# Mutational analysis of a minibinder against a DUF3168 protein

The target was a DUF3168 domain-containing protein from Burkholderiales.

Target sequence: MSVEGDLFTVLKGLVGNRAYPDIAPQNPVLPFIVYQQVGGQPINFLSGVPDKRNGRFQINVWAKTRSEAGSIIRQAEDAVRLSPTLLADTLNGALSRYEETTGWYGSQQDFSIWFTT

Starting binder sequence: QNPDLSLLTPEQREVYLEARRKYDEVADDPEKQSKYDIVFMIFEFYLDFVVSGGKSKRISNNGKVLYEIGKEKGLSPKEFFAELLKEAKKVLQ

In silico complex, binder last:
Amino acid sequence: MSVEGDLFTVLKGLVGNRAYPDIAPQNPVLPFIVYQQVGGQPINFLSGVPDKRNGRFQINVWAKTRSEAGSIIRQAEDAVRLSPTLLADTLNGALSRYEETTGWYGSQQDFSIWFTT
Amino acid sequence: QNPDLSLLTPEQREVYLEARRKYDEVADDPEKQSKYDIVFMIFEFYLDFVVSGGKSKRISNNGKVLYEIGKEKGLSPKEFFAELLKEAKKVLQ
Repeated sequence: MSVEGDLFTVLKGLVGNRAYPDIAPQNPVLPFIVYQQVGGQPINFLSGVPDKRNGRFQINVWAKTRSEAGSIIRQAEDAVRLSPTLLADTLNGALSRYEETTGWYGSQQDFSIWFTT
Repeated sequence: QNPDLSLLTPEQREVYLEARRKYDEVADDPEKQSKYDIVFMIFEFYLDFVVSGGKSKRISNNGKVLYEIGKEKGLSPKEFFAELLKEAKKVLQ
């Protein structure tokens, strides 16, 4: 299973299956989640274990209210950290966002995730 | 959250703080920030498996992965951390 597939599995229940890799569809239904890899250091000193990779992943929650966005990102943090298939840790606290053109409230958080290729 | 810096030697603390400073300098670029994530993971591993001896109430997933890698290399946690610290210093140069 890909790390993107594992993330979908972990996150889908929070947002009625509206969890999307990289970009949401046009005119998405709220609430939804977009997740994407935003970084990852090649770990050369780990060449003796070549099947492990680390990536920095960003999760964005979009919702109709600040309270809903905040609730969903907290649940996402718990789900990601407790997943037996994602080996994940938080890299920051949730950052509030607001999209003025839509009136959407956002919450963004970054995670370290280890995965096998 | 932030590690207890009093548990680090002066040399180790200097490495950690340099990584934190550089990380904060690129706060708007997650890809560049990810260069330094490994340094923070190395210190999580140190605190979880060298300082606490694996008896911490909270063992991070980063620490667990690094512990297993060191074990596969035939190294104790202390020996593996010494190797990792050398690589962390290279990342910061």

All structures and effects on binding described here are a prediction model's plausible estimates, not measurements.

## 1. Mutant N62L, L84F, E87I

In the starting binder, the first parent sequence, N62 on helix 3 hydrogen-bonded to target D89, S112 and W114, while L84 and E87 on helix 4 rested against target F45. With N62L, L84F and E87I together, predicted affinity fell sharply. F84 and I87 still met F45. L62 lay against W114 but kept only the backbone hydrogen bond to D89. Leucine resembles asparagine in size but lacks its amide, so the lost polar network was the likeliest cause.

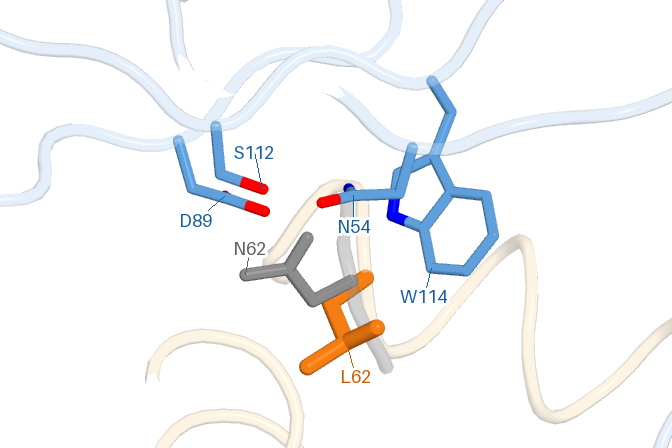
Binder mutation N62L, with the old side chain gray, the new one orange, and target N54, D89, S112 and W114 blue. Here and below, any dashes link polar atoms that lie close in one sampled model; the text counts only contacts that most of the models share.

## 2. Mutant Y23F, L84R

Y23F removed the hydroxyl from a helix 1 tyrosine that hydrogen-bonded to target R56, and L84R replaced a leucine touching target F45. The pair was predicted to diminish binding. F23 only grazed R56, whereas R84 stayed against F45 and bonded to its backbone. That gain may not have repaid the lost bond and the cost of partly burying a charge.

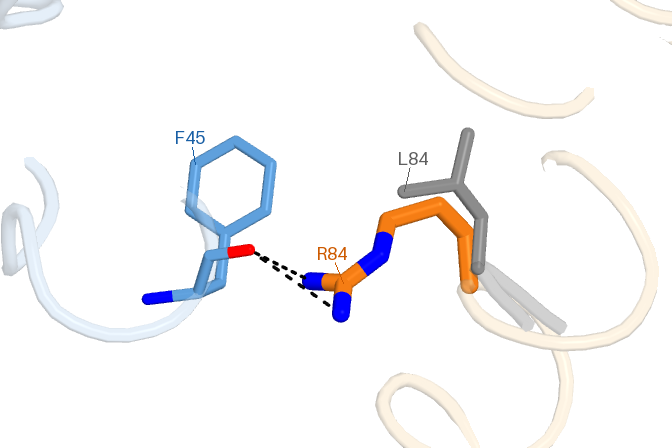
Binder mutation L84R beside target F45.

## 3. Mutant N62I, K73G

On helix 3, N62I replaced the asparagine bonded to target D89, S112 and W114, and K73G removed a lysine that brushed target F45. Predicted affinity fell. I62 touched D89 without any of the former hydrogen bonds, and binder L84 lost contact with F45. This again suggested a need for the amide at position 62, although glycine may also have loosened the helix.

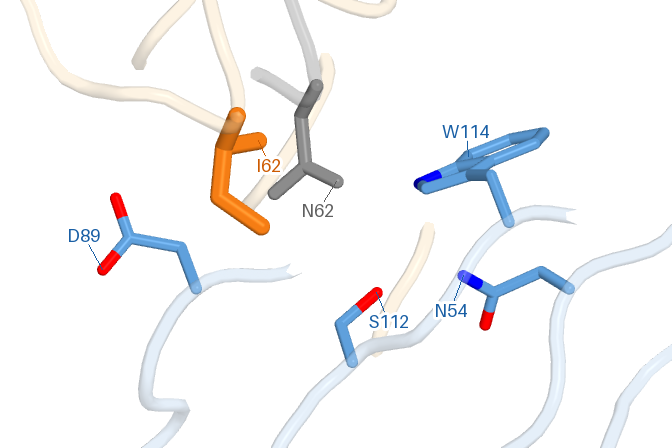
Binder mutation N62I with target N54, D89, S112 and W114.

## 4. Mutant Q33S, I38M

Q33S shortened a helix 2 residue that hydrogen-bonded to target R56, while I38M altered one lying against target F45. This mutant's predicted affinity dropped below that of the parent sequence. M38 preserved the F45 contact, but S33 had no lasting partner, probably because serine was too short to reach the arginine.

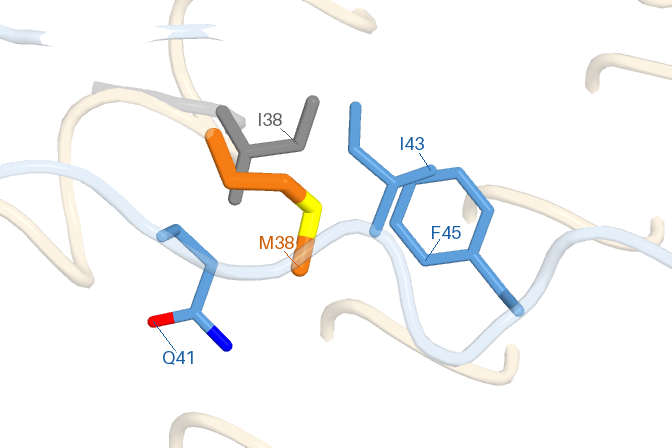
Binder mutation I38M near target Q41, I43 and F45.

## 5. Mutant K35E, I42Q, N61D

K35E and I42Q changed helix 2 residues that skimmed target Q41 and F45, respectively. N61D changed a helix 3 residue that touched target L87 and hydrogen-bonded with A88 and D89. Together they were predicted to diminish binding. E35 settled against Q41 and Q42 had no stable contact, while both D61 and binder N62 lost their bonds to D89. Repulsion between the new aspartate and that target carboxylate was a plausible explanation.

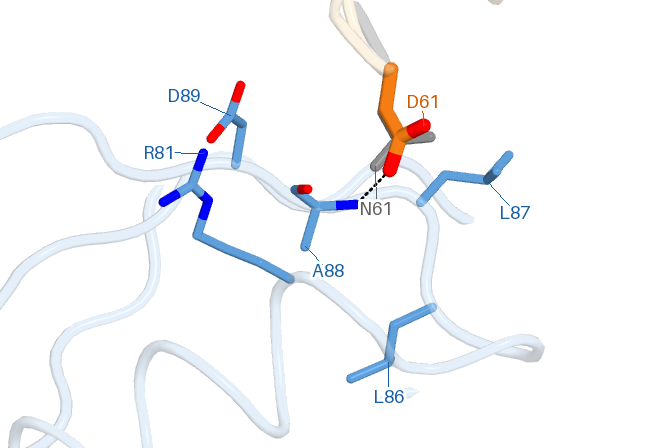
Binder mutation N61D with target R81, L87, A88 and D89.

## 6. Mutant P30L, D37N, M41L

P30L, D37N and M41L all lay on helix 2. P30 had touched target V38, D37 had formed a salt bridge with target R56 and contacted L91, and M41 had met target N54. Predicted affinity fell steeply. L30 retained its contact, but N37 lost the salt bridge and L41 made only glancing contacts. Removing the charge opposite R56 probably mattered most, though that mutation was never tested alone.

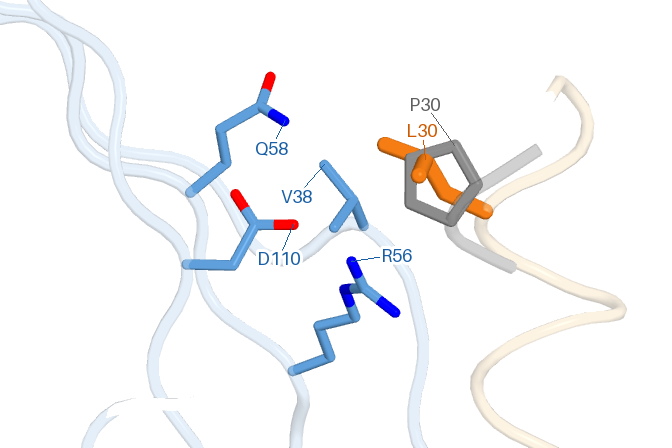
Binder mutation P30L with target V38, R56, Q58 and D110.

## 7. Mutant S34K, E72K

Binder S34, on helix 2, sat against target G39 and R56 and hydrogen-bonded to the G40 backbone, while E72 on helix 3 lightly touched target V49. S34K with E72K was predicted to diminish binding. K72 had no persistent contact. K34 spread across target G39, G40, G55 and R56 and bonded to N54 instead of G40. Its wider reach may have been a poor substitute for a small residue's close fit against the backbone.

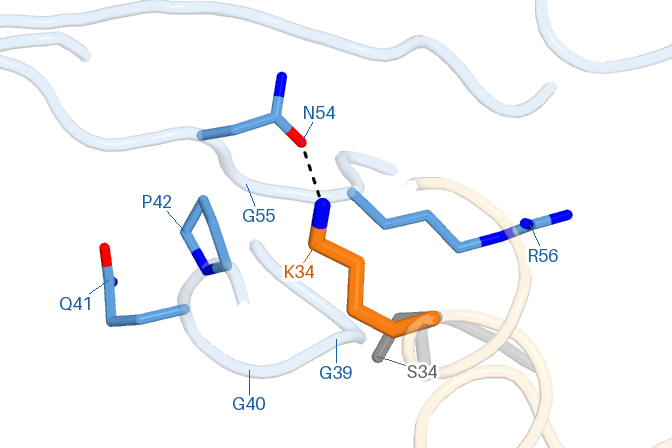
Binder mutation S34K among target G39, G40, N54, G55 and R56.

## 8. Mutant S56A, V91I

S56A, in a binder loop, and V91I, on helix 4, changed residues with no regular contact with the target. Predicted affinity rose, and this mutant became the parent sequence. Neither new residue engaged the target, and binder M41 lost its contact with target N54, so the contacts did not explain the gain.

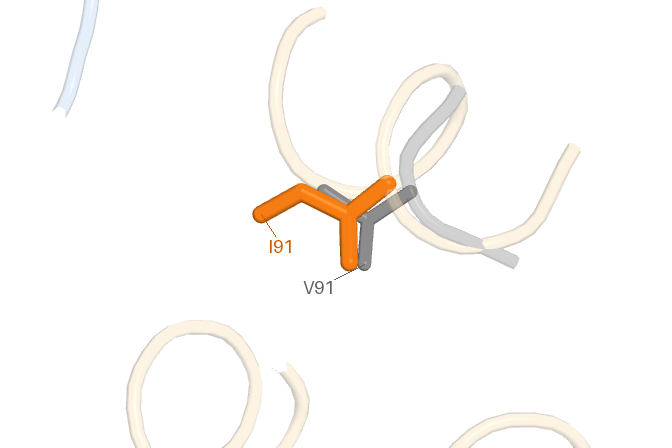
Binder mutation V91I, with no target residue near enough to draw.

## 9. Mutant E31R, L66Y, E87K

E31R altered a helix 2 residue whose backbone bonded to that of target V38, while L66Y on helix 3 and E87K on helix 4 altered two neighbours of target F45. The result was a fall in predicted affinity. All of those contacts survived, and Y66 also reached target L46 and W114. The contacts thus offered no clear cause, although the two charge reversals or the bulkier ring may have carried a cost.

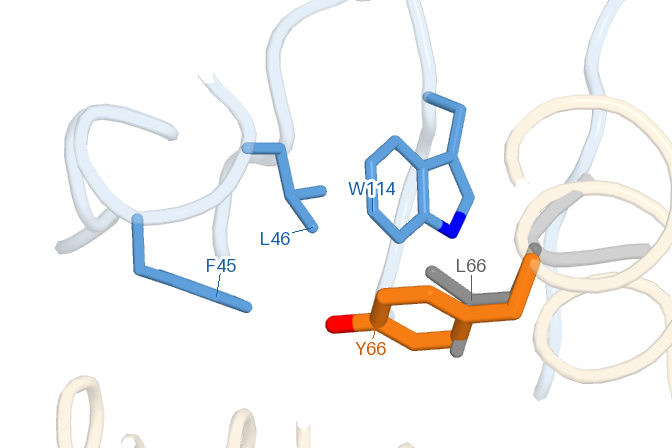
Binder mutation L66Y with target F45, L46 and W114.

## 10. Mutant N2D, K78E

N2D, near the binder's amino terminus, and K78E, on helix 4, added negative charge at positions without target partners. Predicted affinity was essentially unchanged, and the parent sequence was retained. Both residues remained outside the interface, which probably explained the tolerance, although binder L66 lost its contact with target F45.

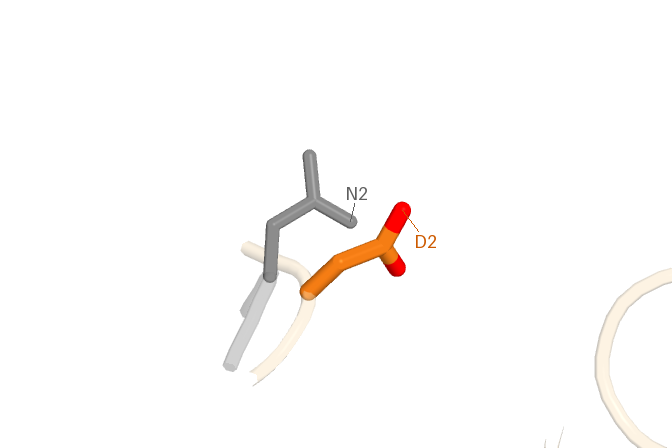
Binder mutation N2D, with no target residue within drawing range.

## 11. Mutant S34D, E87Q

S34D placed an acid where serine had bonded to the target's G40 backbone, and E87Q neutralized a glutamate beside target F45. The combination was predicted to diminish binding greatly. The complex could not be modelled reliably, so no new contacts could be assigned. A carboxylate may have been ill suited to the close approach to the target's backbone, but a contribution from E87Q could not be excluded.

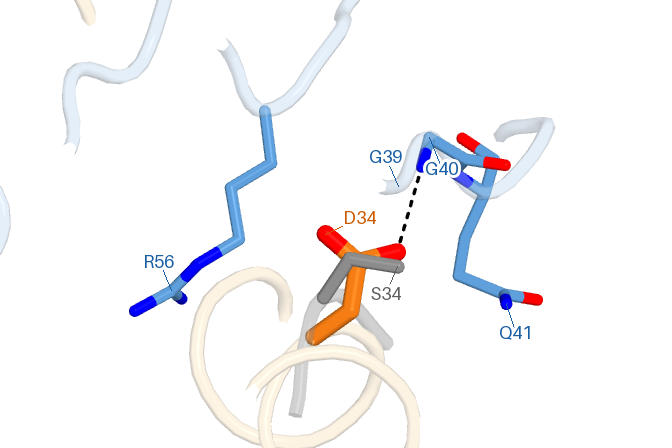
Binder mutation S34D with target G39, G40, Q41 and R56.

## 12. Mutant S34N, L66F

S34N enlarged the same serine next to target G39, G40 and R56, and L66F enlarged a leucine touching target F45. Predicted affinity fell far below that of the parent sequence. N34 bonded to the backbones of target G40 and Q41 but left R56, and F66 exchanged F45 for target W114. Every larger residue tried at either position had accompanied a decline, suggesting limited room, though none was tested singly.

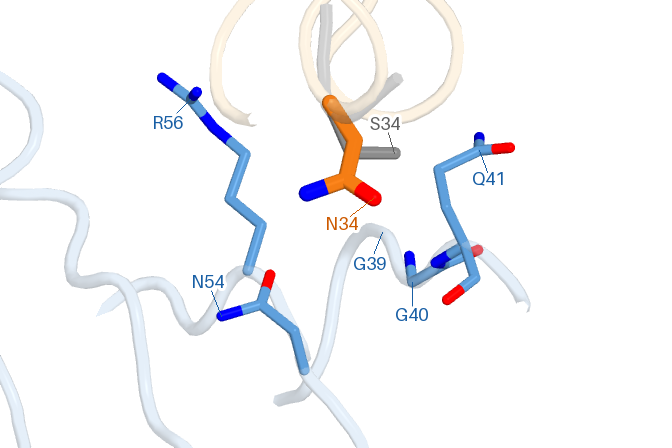
Binder mutation S34N with target G39, G40, Q41, N54 and R56.

## 13. Mutant S52Y, F80L, K90E

F80L trimmed a helix 4 residue lying against target F45, while S52Y on helix 2 and K90E on helix 4 changed residues outside the interface. These mutations were predicted to boost binding, and all were carried into the parent sequence. L80 still met F45, and Y52 and E90 remained unengaged. Elsewhere, binder M41, N62 and L66 gained packing against target N54, D89 and L46, respectively, and binder E44 no longer lay near the like-charged D89. Some contacts with target Q41 and W114 were lost. The smaller leucine may have let the binder settle differently, but its share of the gain was not isolated.

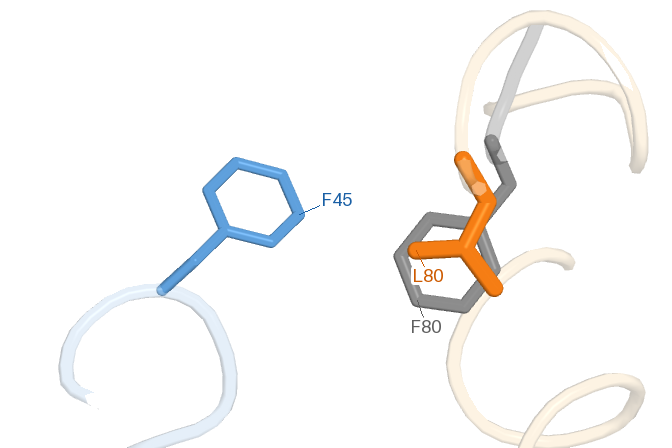
Binder mutation F80L beside target F45.

## 14. Mutant Q1S, L75F

Q1S shortened the binder's first residue, which grazed target L91, and L75F changed a loop residue touching target F45. Predicted affinity held about steady, and neither mutation was kept. S1 had no lasting contact, F75 stayed against F45, and binder K73 gained a contact with target L46. Either hydrophobic side chain apparently served at position 75.

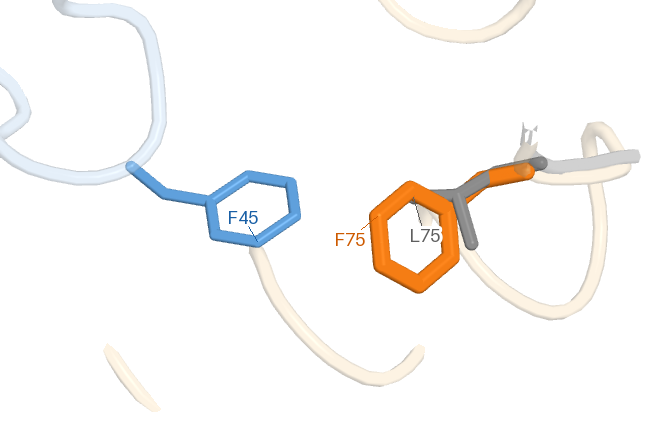
Binder mutation L75F next to target F45.

## 15. Mutant E44R, R58K

E44R reversed the charge of a helix 2 residue that by now had no stable target contact, and R58K replaced a loop arginine close to target R81. Predicted affinity rose, and both mutations entered the parent sequence. Neither new side chain held a steady contact, but the like-charge pairing with R81 disappeared, and binder N61 gained a hydrogen bond to the R81 backbone. Binder I38 also reached target Q41, and M41 shifted from target N54 to W114. Relief of repulsion was a reasonable explanation, perhaps helped by less negative charge in the region facing target D89.

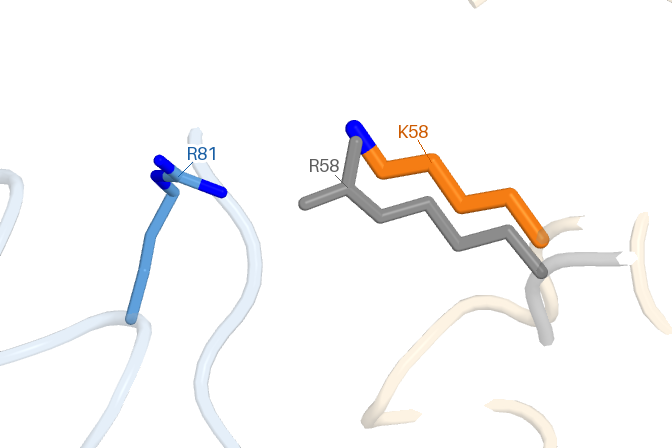
Binder mutation R58K with target R81.

## 16. Mutant I38F, N61K

I38F enlarged a residue nestled against target Q41, I43 and N54. N61K replaced an asparagine that touched target L87 and hydrogen-bonded with R81, A88 and D89. The pair was predicted to diminish binding. F38 kept only I43, K61 lost the A88 bond, and neighbouring N62 lost its bonds to the backbones of target L87 and S112. As with N61D, replacing this asparagine appeared to disturb N62, although the rigid ring at position 38 may also have fitted poorly.

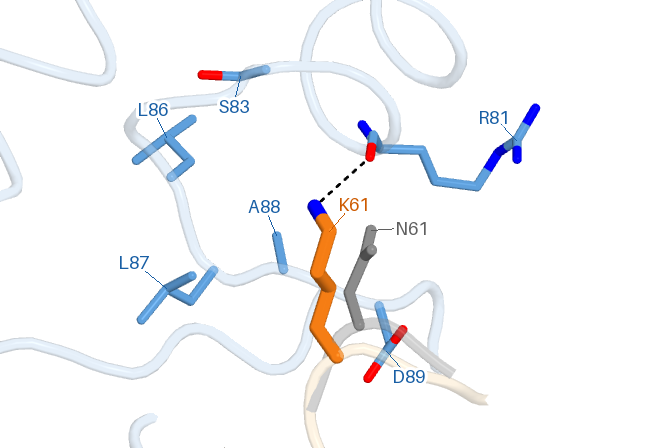
Binder mutation N61K with target R81, L87, A88 and D89.

## 17. Mutant I69D, E87Q

I69D put a charge on helix 3 where isoleucine had contacted target L46 and W114. E87Q changed a glutamate that now touched target I43 and N44 and bonded to the backbones of N44 and F45. Predicted affinity fell sharply, and no dependable binding arrangement emerged. Burying aspartate against hydrophobic residues was probably costly. However, both mutants that could not be placed reliably shared E87Q, so the glutamate may also have mattered.

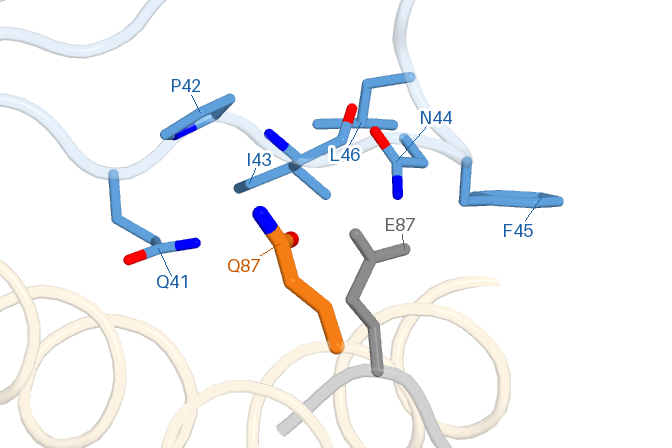
Binder mutation E87Q, laid onto the pose of the parent sequence, with target I43, N44, F45 and L46.

## The final design and the target's preferences

The best design was mutant 15, which carried S56A, V91I, S52Y, F80L, K90E, E44R and R58K. Its predicted affinity was far above that of the starting binder, and its interface was modelled with confidence.

Final binder sequence: QNPDLSLLTPEQREVYLEARRKYDEVADDPEKQSKYDIVFMIFRFYLDFVVYGGKAKKISNNGKVLYEIGKEKGLSPKELFAELLKEAKEILQ

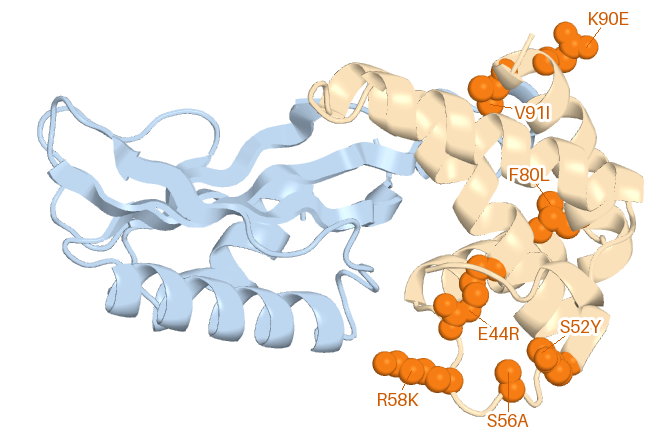
The final complex, with the target pale blue, the binder pale orange, and side chains that differ from the start as orange spheres.

The predictions favored preserving the central contacts and adjusting their surroundings, though mutations always came in groups and single-position preferences remain inferences. On binder helix 2, they favored a long polar Q33 and an acidic D37 facing target R56, a small S34 against target G39 and G40, and an aliphatic I38. On helix 3, they favored asparagines at 61 and 62, hydrogen-bonding to the target's L87 to D89 stretch and S112.

The target's hydrophobic residues were best matched by moderately sized nonpolar side chains: binder V65, L66 and I69 around W114, L75 and L80 against F45, and L84 against L46. Phenylalanine was tolerated at 75, and glutamate was favored at 87, where it bonded to the backbone of target N44 and F45.

The predictions disfavored hydrophobic replacements for binder N62, larger residues at 34, aromatic residues at 66, loss of the charge at 37, an acid at 69, and like charges near target D89 or R81. Extra contacts alone were no guide to predicted affinity, which tended to fall whenever the existing polar network was disturbed.